Substitutions in a minibinder against an MBL fold metallo-hydrolase

The target is an MBL fold metallo-hydrolase from Chloroflexota: MQLRFLGTGTSMGVPVIGCDCLVCTSGDPRNRRMRTSALIREGGQTLLIDAGPDFRAQALAVGLRHIDAVILTHSHFDHIAGIDDLRPICGASGCVPIFGSPRTLADVRERFAYAFEESSVGSTRPSIELRPVEGPFAIGPTQIIPLEIIHGTWSITAYRIGGLGYVTDASAIPAQSWELLRGLDVLVLNALRYKPHPTHFSLSQALAVIADLRPRRAFLVHMTHAFDHAAASAELPPGVEFAYDGLEIHVEC

The starting minibinder: QKTFKPEDKLLGYRLLALGENPDVEIRKEAVRGLGERGFRQFAKVFLEDDDPEVRRAAEEALAAL

Predicted complex (target, then binder):
């Protein structure tokens, strides 16, 4: 399995609009973080995890022409706002299936209601089909296990795909989901900043999760401008890395 | 820029995690340990500690780097 990080930043991105801090004014390209999203290539399938506001730019950067499915973690704008940009990816007769929890997809249907209106004949819109999931499912030969995680007071979805665990926007992991995240080759996990936050793991909280789950490798995502990539990476324990936009890794399944 | 050995990185992570400890004296010792070992980015976390003695310990640790 190939995993490419399309974006590794928080809902505001890095640089933050109007911020003059050393990270936001840095020349290091790894300090430039589009909103969090990832692309998976497995079993001849191309899967997108979240379609945030930067999806168009992310797709252009990798020359993306085809997506077999989108898999959504939850319905905050930084994870769904780019769904309209699926239009040029949809084939002449094809639609892009979008998988997610029933709650997440209800929000998508409401916010993108124009895409589902039958009276919109002749207008341009994304050709999408919502496929709610509550348990293990497949996209072609690829098996996917949805997991409950906590985002403040909200129950949202993480995914296990073979040896990959993809966990973003977590502030807690329930016991049953915890057990499904053992024995990973790669864990992707959010680490927002150094200081605690009510809806996202801090760096120290993320490192504690990694120390307990003991994946072979871990990659941190959903970072704020609190982290200078080079300086912060130098202090991480072995087997833990900050992801960055455009990073591509192999995951054993 | 300081390069850390793998075993030193694990200690730095453990000292950083003590920033969540309810005991003020443990948090003060944690930031002092981070400073002594050159973990500048981890030590900066303690500048925002709720306790003024921990914040002072962080300032002193960073000033010595």
């Amino acid at each position: 399995m190939q995993l490419r990080f399309l974006g590794t930043g928080t809902s505001m991105g890095v640089p933050v609009i109007g911020c003059d801090c050393l990270v936001c004014t840095s020349g290091d390209p790894r300090n430039r973080r589009m909103r969090t999203s990832a692309l998976i290539r497995e079993g001849g399938q191309t899967l997108l995890i979240d379609a945030g506001p930067d999806f168009r730019a992310q797709a252009l950067a990798v020359g993306l022409r085809h997506i077999d499915a989108v898999i959504l973690t939850h319905s905050h704008f930084d994870h769904i706002a780019g769904i309209d940009d699926l239009r040029p990816i949809c084939g002449a007769s094809g639609c892009v299936p979008i998988f997610g929890s029933p709650r997440t997809l209800a929000d998508v249907r409401e916010r993108f209601a124009y895409a589902f209106e039958e009276s919109s004949v002749g207008s341009t819109r994304p050709s999408i089909e919502l496929r709610p999931v509550e348990g293990p499912f497949a996209i072609g030969p690829t098996q996917i296990i949805p997991l409950e995680i906590i985002h403040g007071t909200w129950s949202i979805t993480a995914y296990r795909i073979g040896g990959l665990g993809y966990v973003t926007d977590a502030s807690a992991i329930p016991a049953q989901s915890w057990e499904l995240l053992r024995g990973l080759d790669v864990l992707v996990l959010n680490a927002l900043r150094y200081k605690p936050h009510p809806t996202h793991f801090s760096l120290s909280q993320a490192l504690a999760v990694i120390a307990d789950l003991r994946p072979r490798r871990a990659f941190l995502v959903h970072m704020t401008h609190a982290f200078d990539h080079a300086a912060a990476s130098a202090e991480l324990p072995p087997g833990v890395e900050f992801a960055y936009d455009g990073l591509e890794i192999h995951v054993e399944c | 820029q300081k390069t850390f050995k793998p075993e030193d990185k694990l200690l730095g992570y453990r000292l950083l995690a003590l920033g969540e400890n309810p005991d003020v004296e443990i948090r003060k010792e944690a930031v002092r340990g981070l400073g002594e070992r050159g973990f500048r980015q981890f030590a900066k976390v303690f500048l925002e500690d709720d306790d003024p003695e921990v914040r002072r310990a962080a300032e002193e640790a960073l000033a010595a780097l």

All structures and outcomes here come from computed models of the complex, and none has been measured.

Q: Briefly, what does K9V do to binding?

A: It impairs predicted binding, so the start remains the running best. In the binder's first helix, Lys9 lies against target Leu236 and Pro237. Short, branched valine may lack the reach for that surface, though the mutant cannot be placed reliably enough to tell.

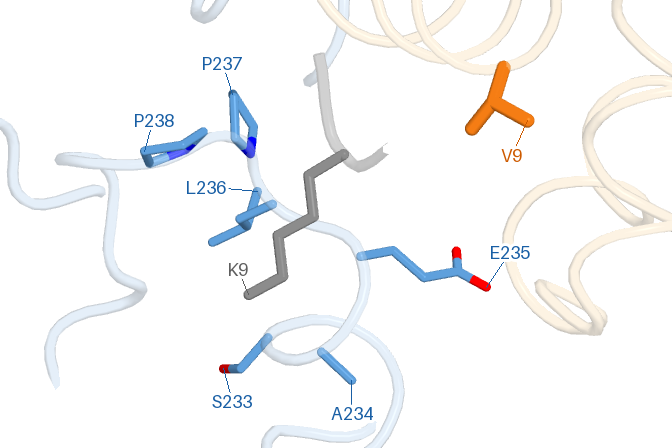
K9V laid onto the earlier design's pose, with the old side chain gray, the new one orange and target residues, including Leu236 and Pro237, blue. Only one of the repeated predictions is pictured each time, with dashes for its possible hydrogen bonds; the text follows the consensus of the predictions, so the two can differ.

Q: True or false: the E48K mutant and the running best bind about equally?

A: False; the mutant is predicted to bind worse and is dropped. Binder Glu48, in the third helix, forms a salt bridge with target Lys195. The mutant's placement is uncertain, but reversing the charge would plausibly turn attraction into repulsion.

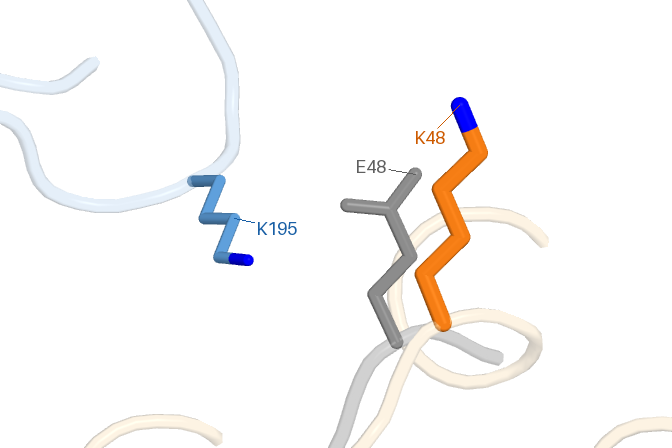
E48K beside target Lys195.

Q: Can you help me understand the effect of F39V on recognition of the target?

A: Predicted recognition suffers, and the start is kept. Phe39, in a binder loop, rests against target Glu235. Valine yields no dependable model of the complex, leaving the cause unclear.

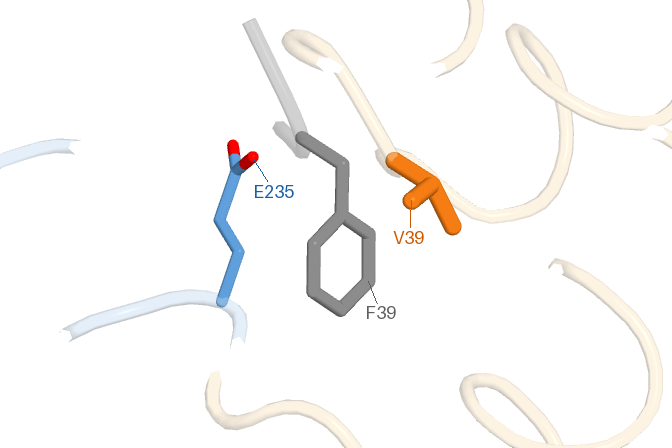
F39V beside target Glu235.

Q: Does Y13I together with L16V hurt or help binding?

A: The pair is predicted to hurt and is set aside. In the first helix, binder Tyr13 hydrogen-bonds to the backbone of target Leu207 and Ala208 and touches Leu207 and Pro237, while binder Leu16 meets target Ser204. Both replacements are smaller, and isoleucine has no hydroxyl, but this uncertainly placed mutant cannot separate their effects.

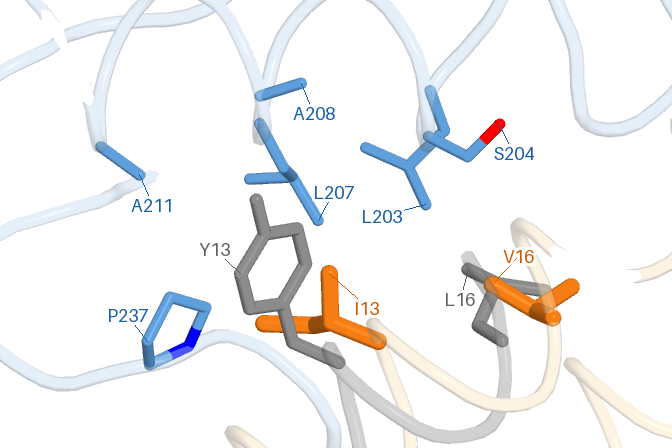
Y13I and L16V with target Ser204, Leu207, Ala208 and Pro237.

Q: How does K9Y alter recognition?

A: Modelled recognition worsens, so binder Lys9 stays. No trustworthy arrangement emerges with tyrosine, whose rigid ring may follow target Leu236 and Pro237 less well than a flexible lysine does.

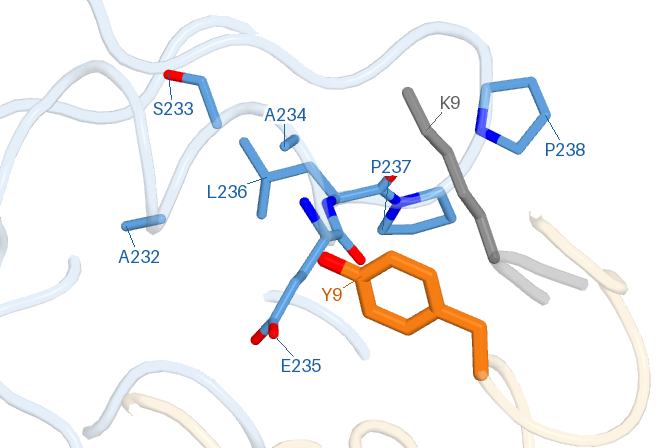
K9Y laid onto the earlier design's pose, near target Glu235, Leu236 and Pro237.

Q: Frankly, is Y13I alone bad news for binding?

A: No, the prediction is about neutral, and the running best is unchanged. Binder Ile13 keeps the contacts with target Leu207 and Pro237 but gives up tyrosine's hydrogen bonds. Those bonds may be dispensable, or offset by shifts such as a new bond from binder Lys9 to the backbone of target Leu236. This points to L16V as the likely liability in the earlier pair.

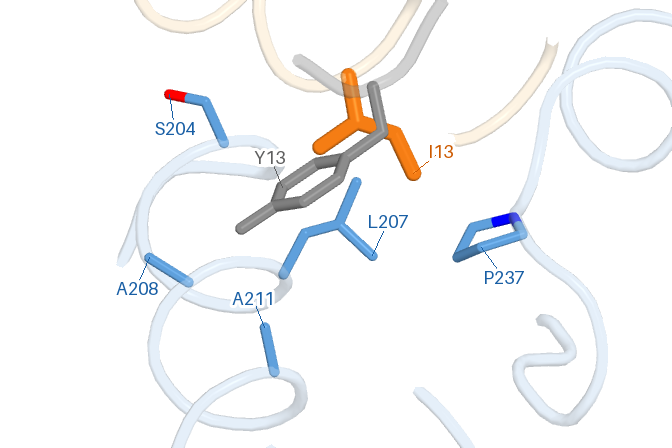
Y13I with target Leu207, Ala208 and Pro237.

Q: In brief, what do L10W and F39A together do to binding?

A: They improve predicted binding, and this mutant becomes the running best. In the first helix, binder Leu10 touches target Pro238, whereas Trp10 spreads over Leu207, Ala211, Pro237 and Val240. Binder Ala39 only grazes target Glu235. Elsewhere, binder Lys9 gains a hydrogen bond to the backbone of target Ala234, and binder Tyr13 loses its hydrogen bonds. A large ring covering a hydrophobic patch is an appealing explanation, but neither substitution is tested alone.

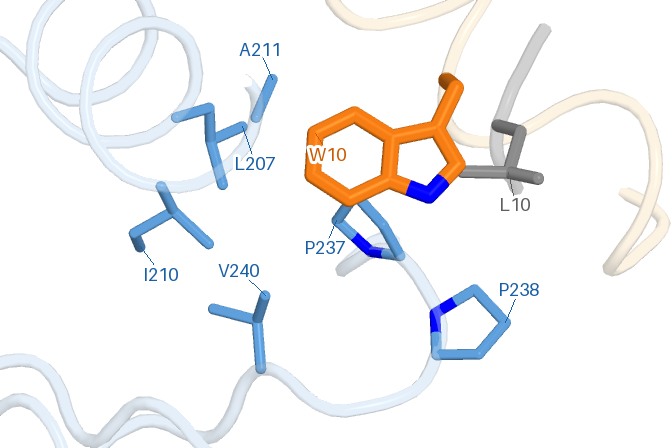
L10W with target Leu207, Ala211, Pro237 and Val240.

Q: The L16F mutant binds about as well as the running best. True or false?

A: False; computed binding is worse, and binder Leu16 stays. Phenylalanine keeps target Ser204 and also reaches Tyr194, but binder Phe42 stops packing against target Glu235. The ring may be disturbing its neighbours.

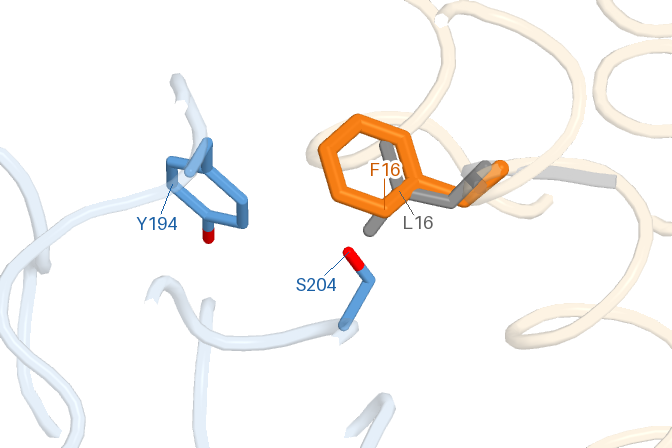
L16F with target Tyr194 and Ser204.

Q: Could you explain how A39H with F42H affects recognition?

A: Predicted recognition suffers greatly, and neither is kept. Binder His39, like alanine, hardly reaches target Glu235. In the third helix, binder Phe42 sits against target Tyr194, Leu203 and Glu235; histidine adds a hydrogen bond to Glu235 but leaves Tyr194 and Leu203. A polar bond probably repays that hydrophobic packing poorly, although A39H may share the blame.

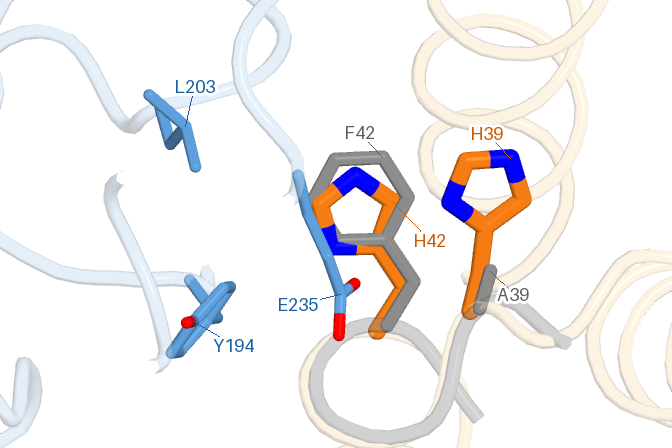
F42H and A39H with target Tyr194, Leu203 and Glu235.

Q: Would you say F4W plus K9F helps or hurts?

A: It hurts badly in the prediction, and both are discarded. Binder Phe4, in a loop, touches target Glu235, while binder Lys9 bonds to the backbone of target Ala234 and runs along Glu235, Leu236 and Pro237. A phenylalanine side chain cannot hydrogen-bond, but with paired changes and no reliable placement, the cause stays open.

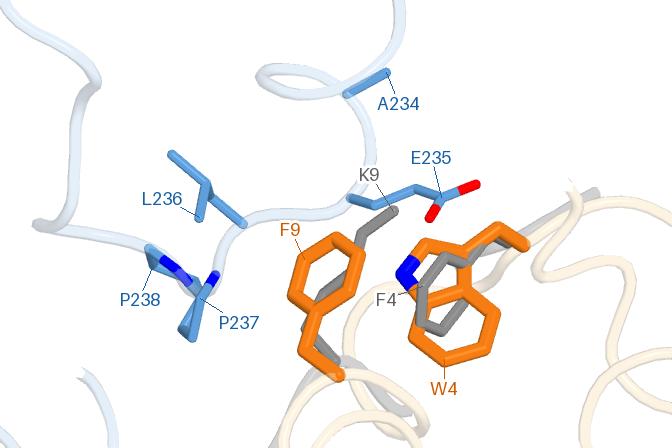
K9F and F4W with target Ala234, Glu235, Leu236 and Pro237.

Q: How does G19Q change the way the binder recognises the target?

A: Predicted recognition improves, and G19Q joins the running best. Binder Gly19, in the first helix, has no steady contact, whereas glutamine hydrogen-bonds to the backbone of target Tyr194. That bond likely helps, and replacing glycine may also steady the helix.

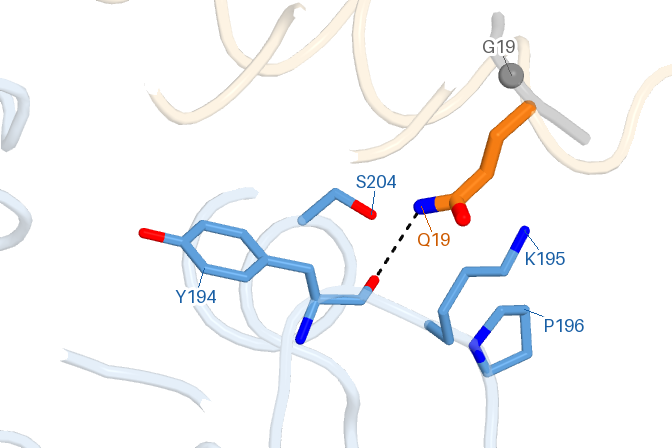
G19Q with target Tyr194, Lys195, Pro196 and Ser204.

Q: Honestly, does V45G spell trouble for binding?

A: Yes, modelled binding suffers, so valine stays. Binder Val45, in the third helix, leans on target Tyr194 and Lys195, while glycine scarcely brushes Tyr194. New polar contacts, including a salt bridge from binder Asp50 to target Lys195, apparently fail to make up for lost packing and a possibly looser helix.

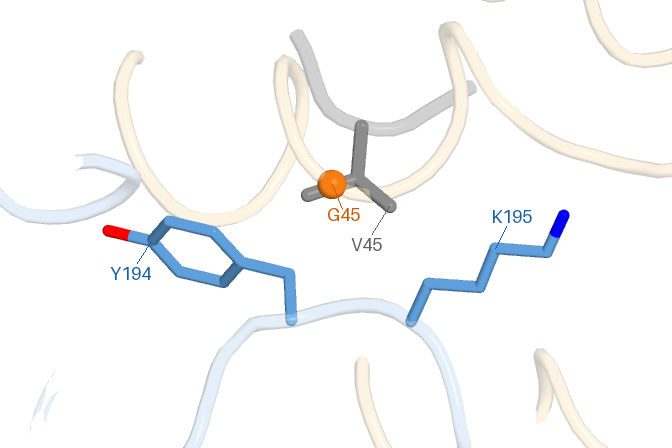
V45G with target Tyr194 and Lys195.

Q: In short, what does L16H mean for binding?

A: It sharply impairs predicted binding and is dropped. Binder His16 trades target Ser204 for Tyr194, and binder Phe42 again loses its packing against target Glu235. The echo of L16F suggests that rings fit poorly here.

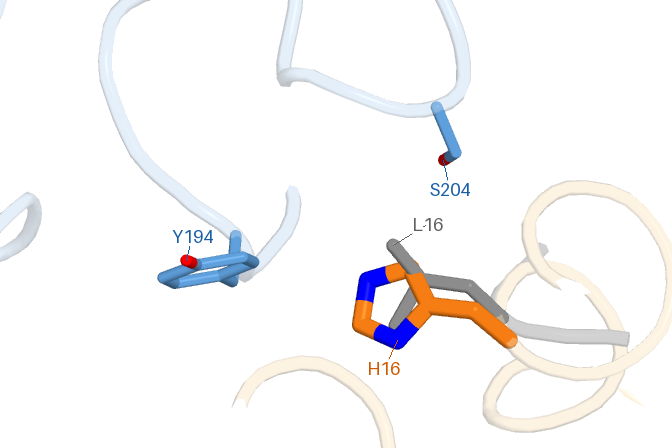
L16H with target Tyr194 and Ser204.

Q: True or false: Y13A leaves binding about level with the running best?

A: False; the mutant is predicted to bind far better and becomes the running best. Binder Tyr13 touches target Ser204, Leu207 and Ala208, and alanine keeps only Leu207. However, binder Trp10, a helical turn away, now reaches target Ile210. Removing bulk may let the tryptophan settle more closely; the neutral Y13I involved a larger replacement and a binder without Trp10.

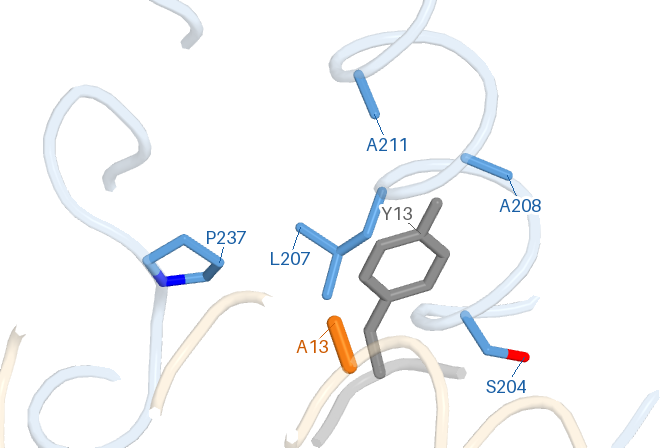
Y13A with target Ser204, Leu207 and Ala208.

Q: I wonder, what effect does F42K have on recognition?

A: Computed recognition suffers severely, and binder Phe42 stays. The mutant has no well-defined position on the target. As with histidine, a polar side chain seems a poor partner for target Tyr194 and Leu203, even with acidic Glu235 nearby.

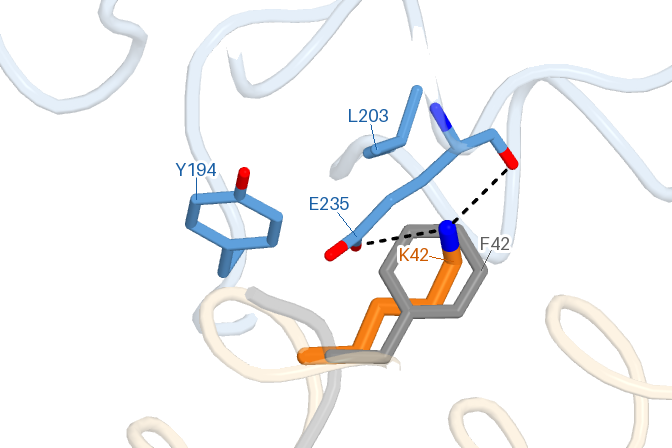
F42K with target Tyr194, Leu203 and Glu235.

Q: Does V45Y hurt or help?

A: It is predicted to hurt greatly and is not kept. Binder Val45 now touches target Tyr194, and tyrosine touches Lys195 as well. The contacts do not explain the drop, though the ring may be too bulky.

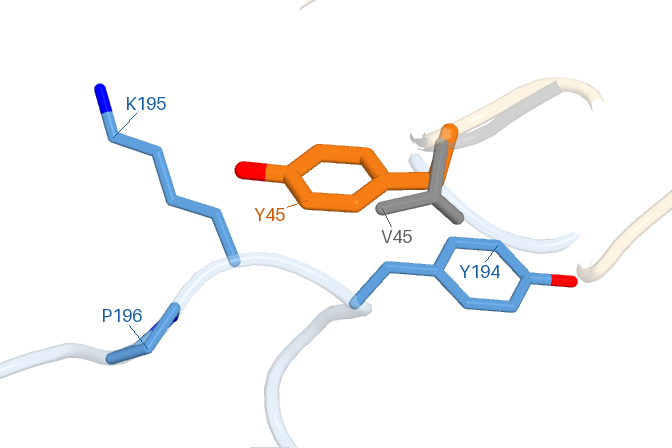
V45Y with target Tyr194, Lys195 and Pro196.

Q: How do A39R and Q41N together alter recognition?

A: Predicted recognition worsens, so the running best stands. Binder Arg39 gains a hydrogen bond to the backbone of target Glu235. In the third helix, binder Gln41 touches target Ala231 and Glu235; asparagine trades Ala231 for Tyr194 and still bonds to Glu235. However, the backbones of binder residues 40 and 41 no longer bond to that glutamate. This loss may be the cost, but it cannot be assigned to either substitution.

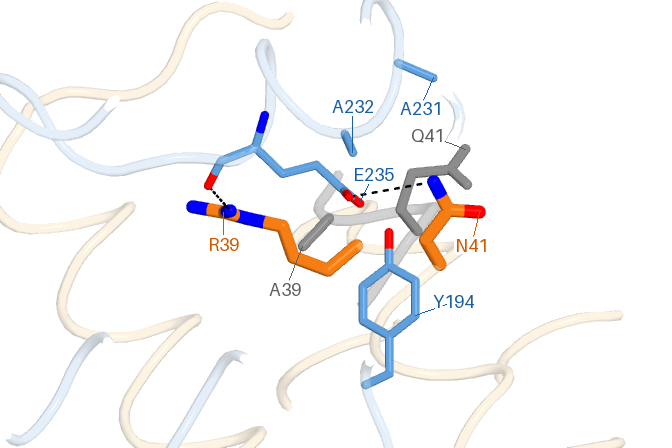
Q41N and A39R with target Tyr194, Ala231 and Glu235.

Q: Plainly put, is K9L bad news for binding?

A: Yes, predicted binding falls steeply, and lysine stays. Binder Lys9 lies along target Ala234 to Pro237, whereas Leu9 is modelled against a different patch, target Arg160 and Leu180. Binder Trp10 also loses target Leu207, Ile210 and Val240. Lysine's reach and polar tip may help hold the binder at its site.

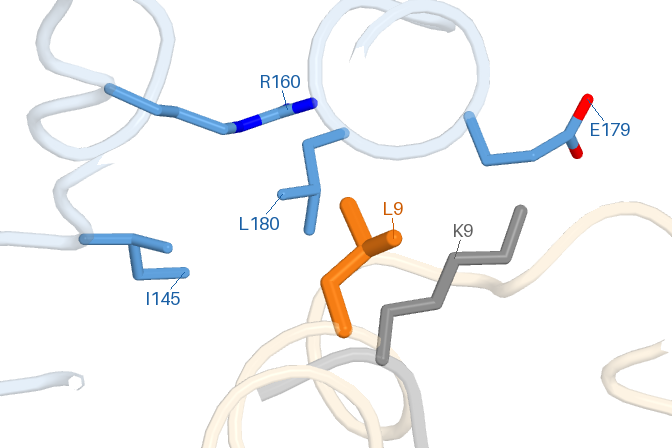
K9L with the old binder laid onto the new pose, near target Arg160 and Leu180.

The best design overall carries L10W, Y13A, G19Q and F39A. Its interface is confidently modelled, and it is predicted to bind far better than the start.

Its sequence: QKTFKPEDKWLGARLLALQENPDVEIRKEAVRGLGERGARQFAKVFLEDDDPEVRRAAEEALAAL

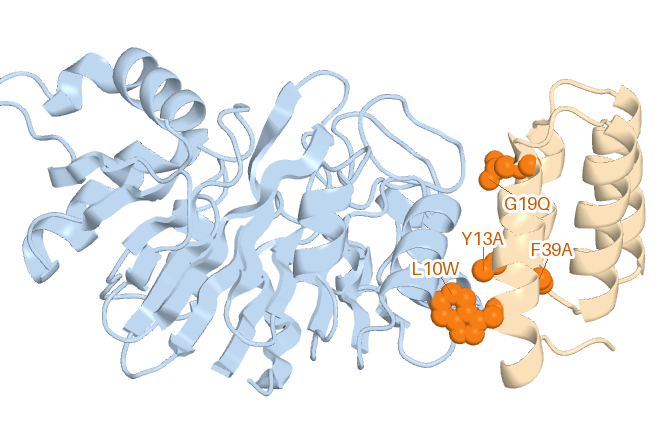
The whole final complex, with the target pale blue, the binder pale orange and side chains that differ from the start as orange spheres.

On the binder's first helix, the predictions favor a large hydrophobic ring with a small neighbour: Trp10 covers target Leu207, Ile210, Ala211, Pro237 and Val240, with binder Ala13 beside it. They also favor long polar side chains that reach the target's backbone, binder Lys9 to target Ala234 and binder Gln19 to target Tyr194, and a medium aliphatic Leu16 against target Ser204.

On the third helix, they favor keeping the backbone hydrogen bonds from binder Arg40, Gln41 and Phe42 to target Glu235. Binder Phe42 supplies a nonpolar ring for target Tyr194 and Leu203, and binder Val45 a compact side chain for that same tyrosine. Glutamate is preferred to lysine at binder position 48, although its salt bridge is absent from the final model.

The predictions disfavor hydrophobic or aromatic replacements at binder position 9, rings at 16, polar residues at 42, and either glycine or a bulky ring at 45. Added contacts often accompany worse predicted binding here, so weigh each substitution by what happens to its neighbours too.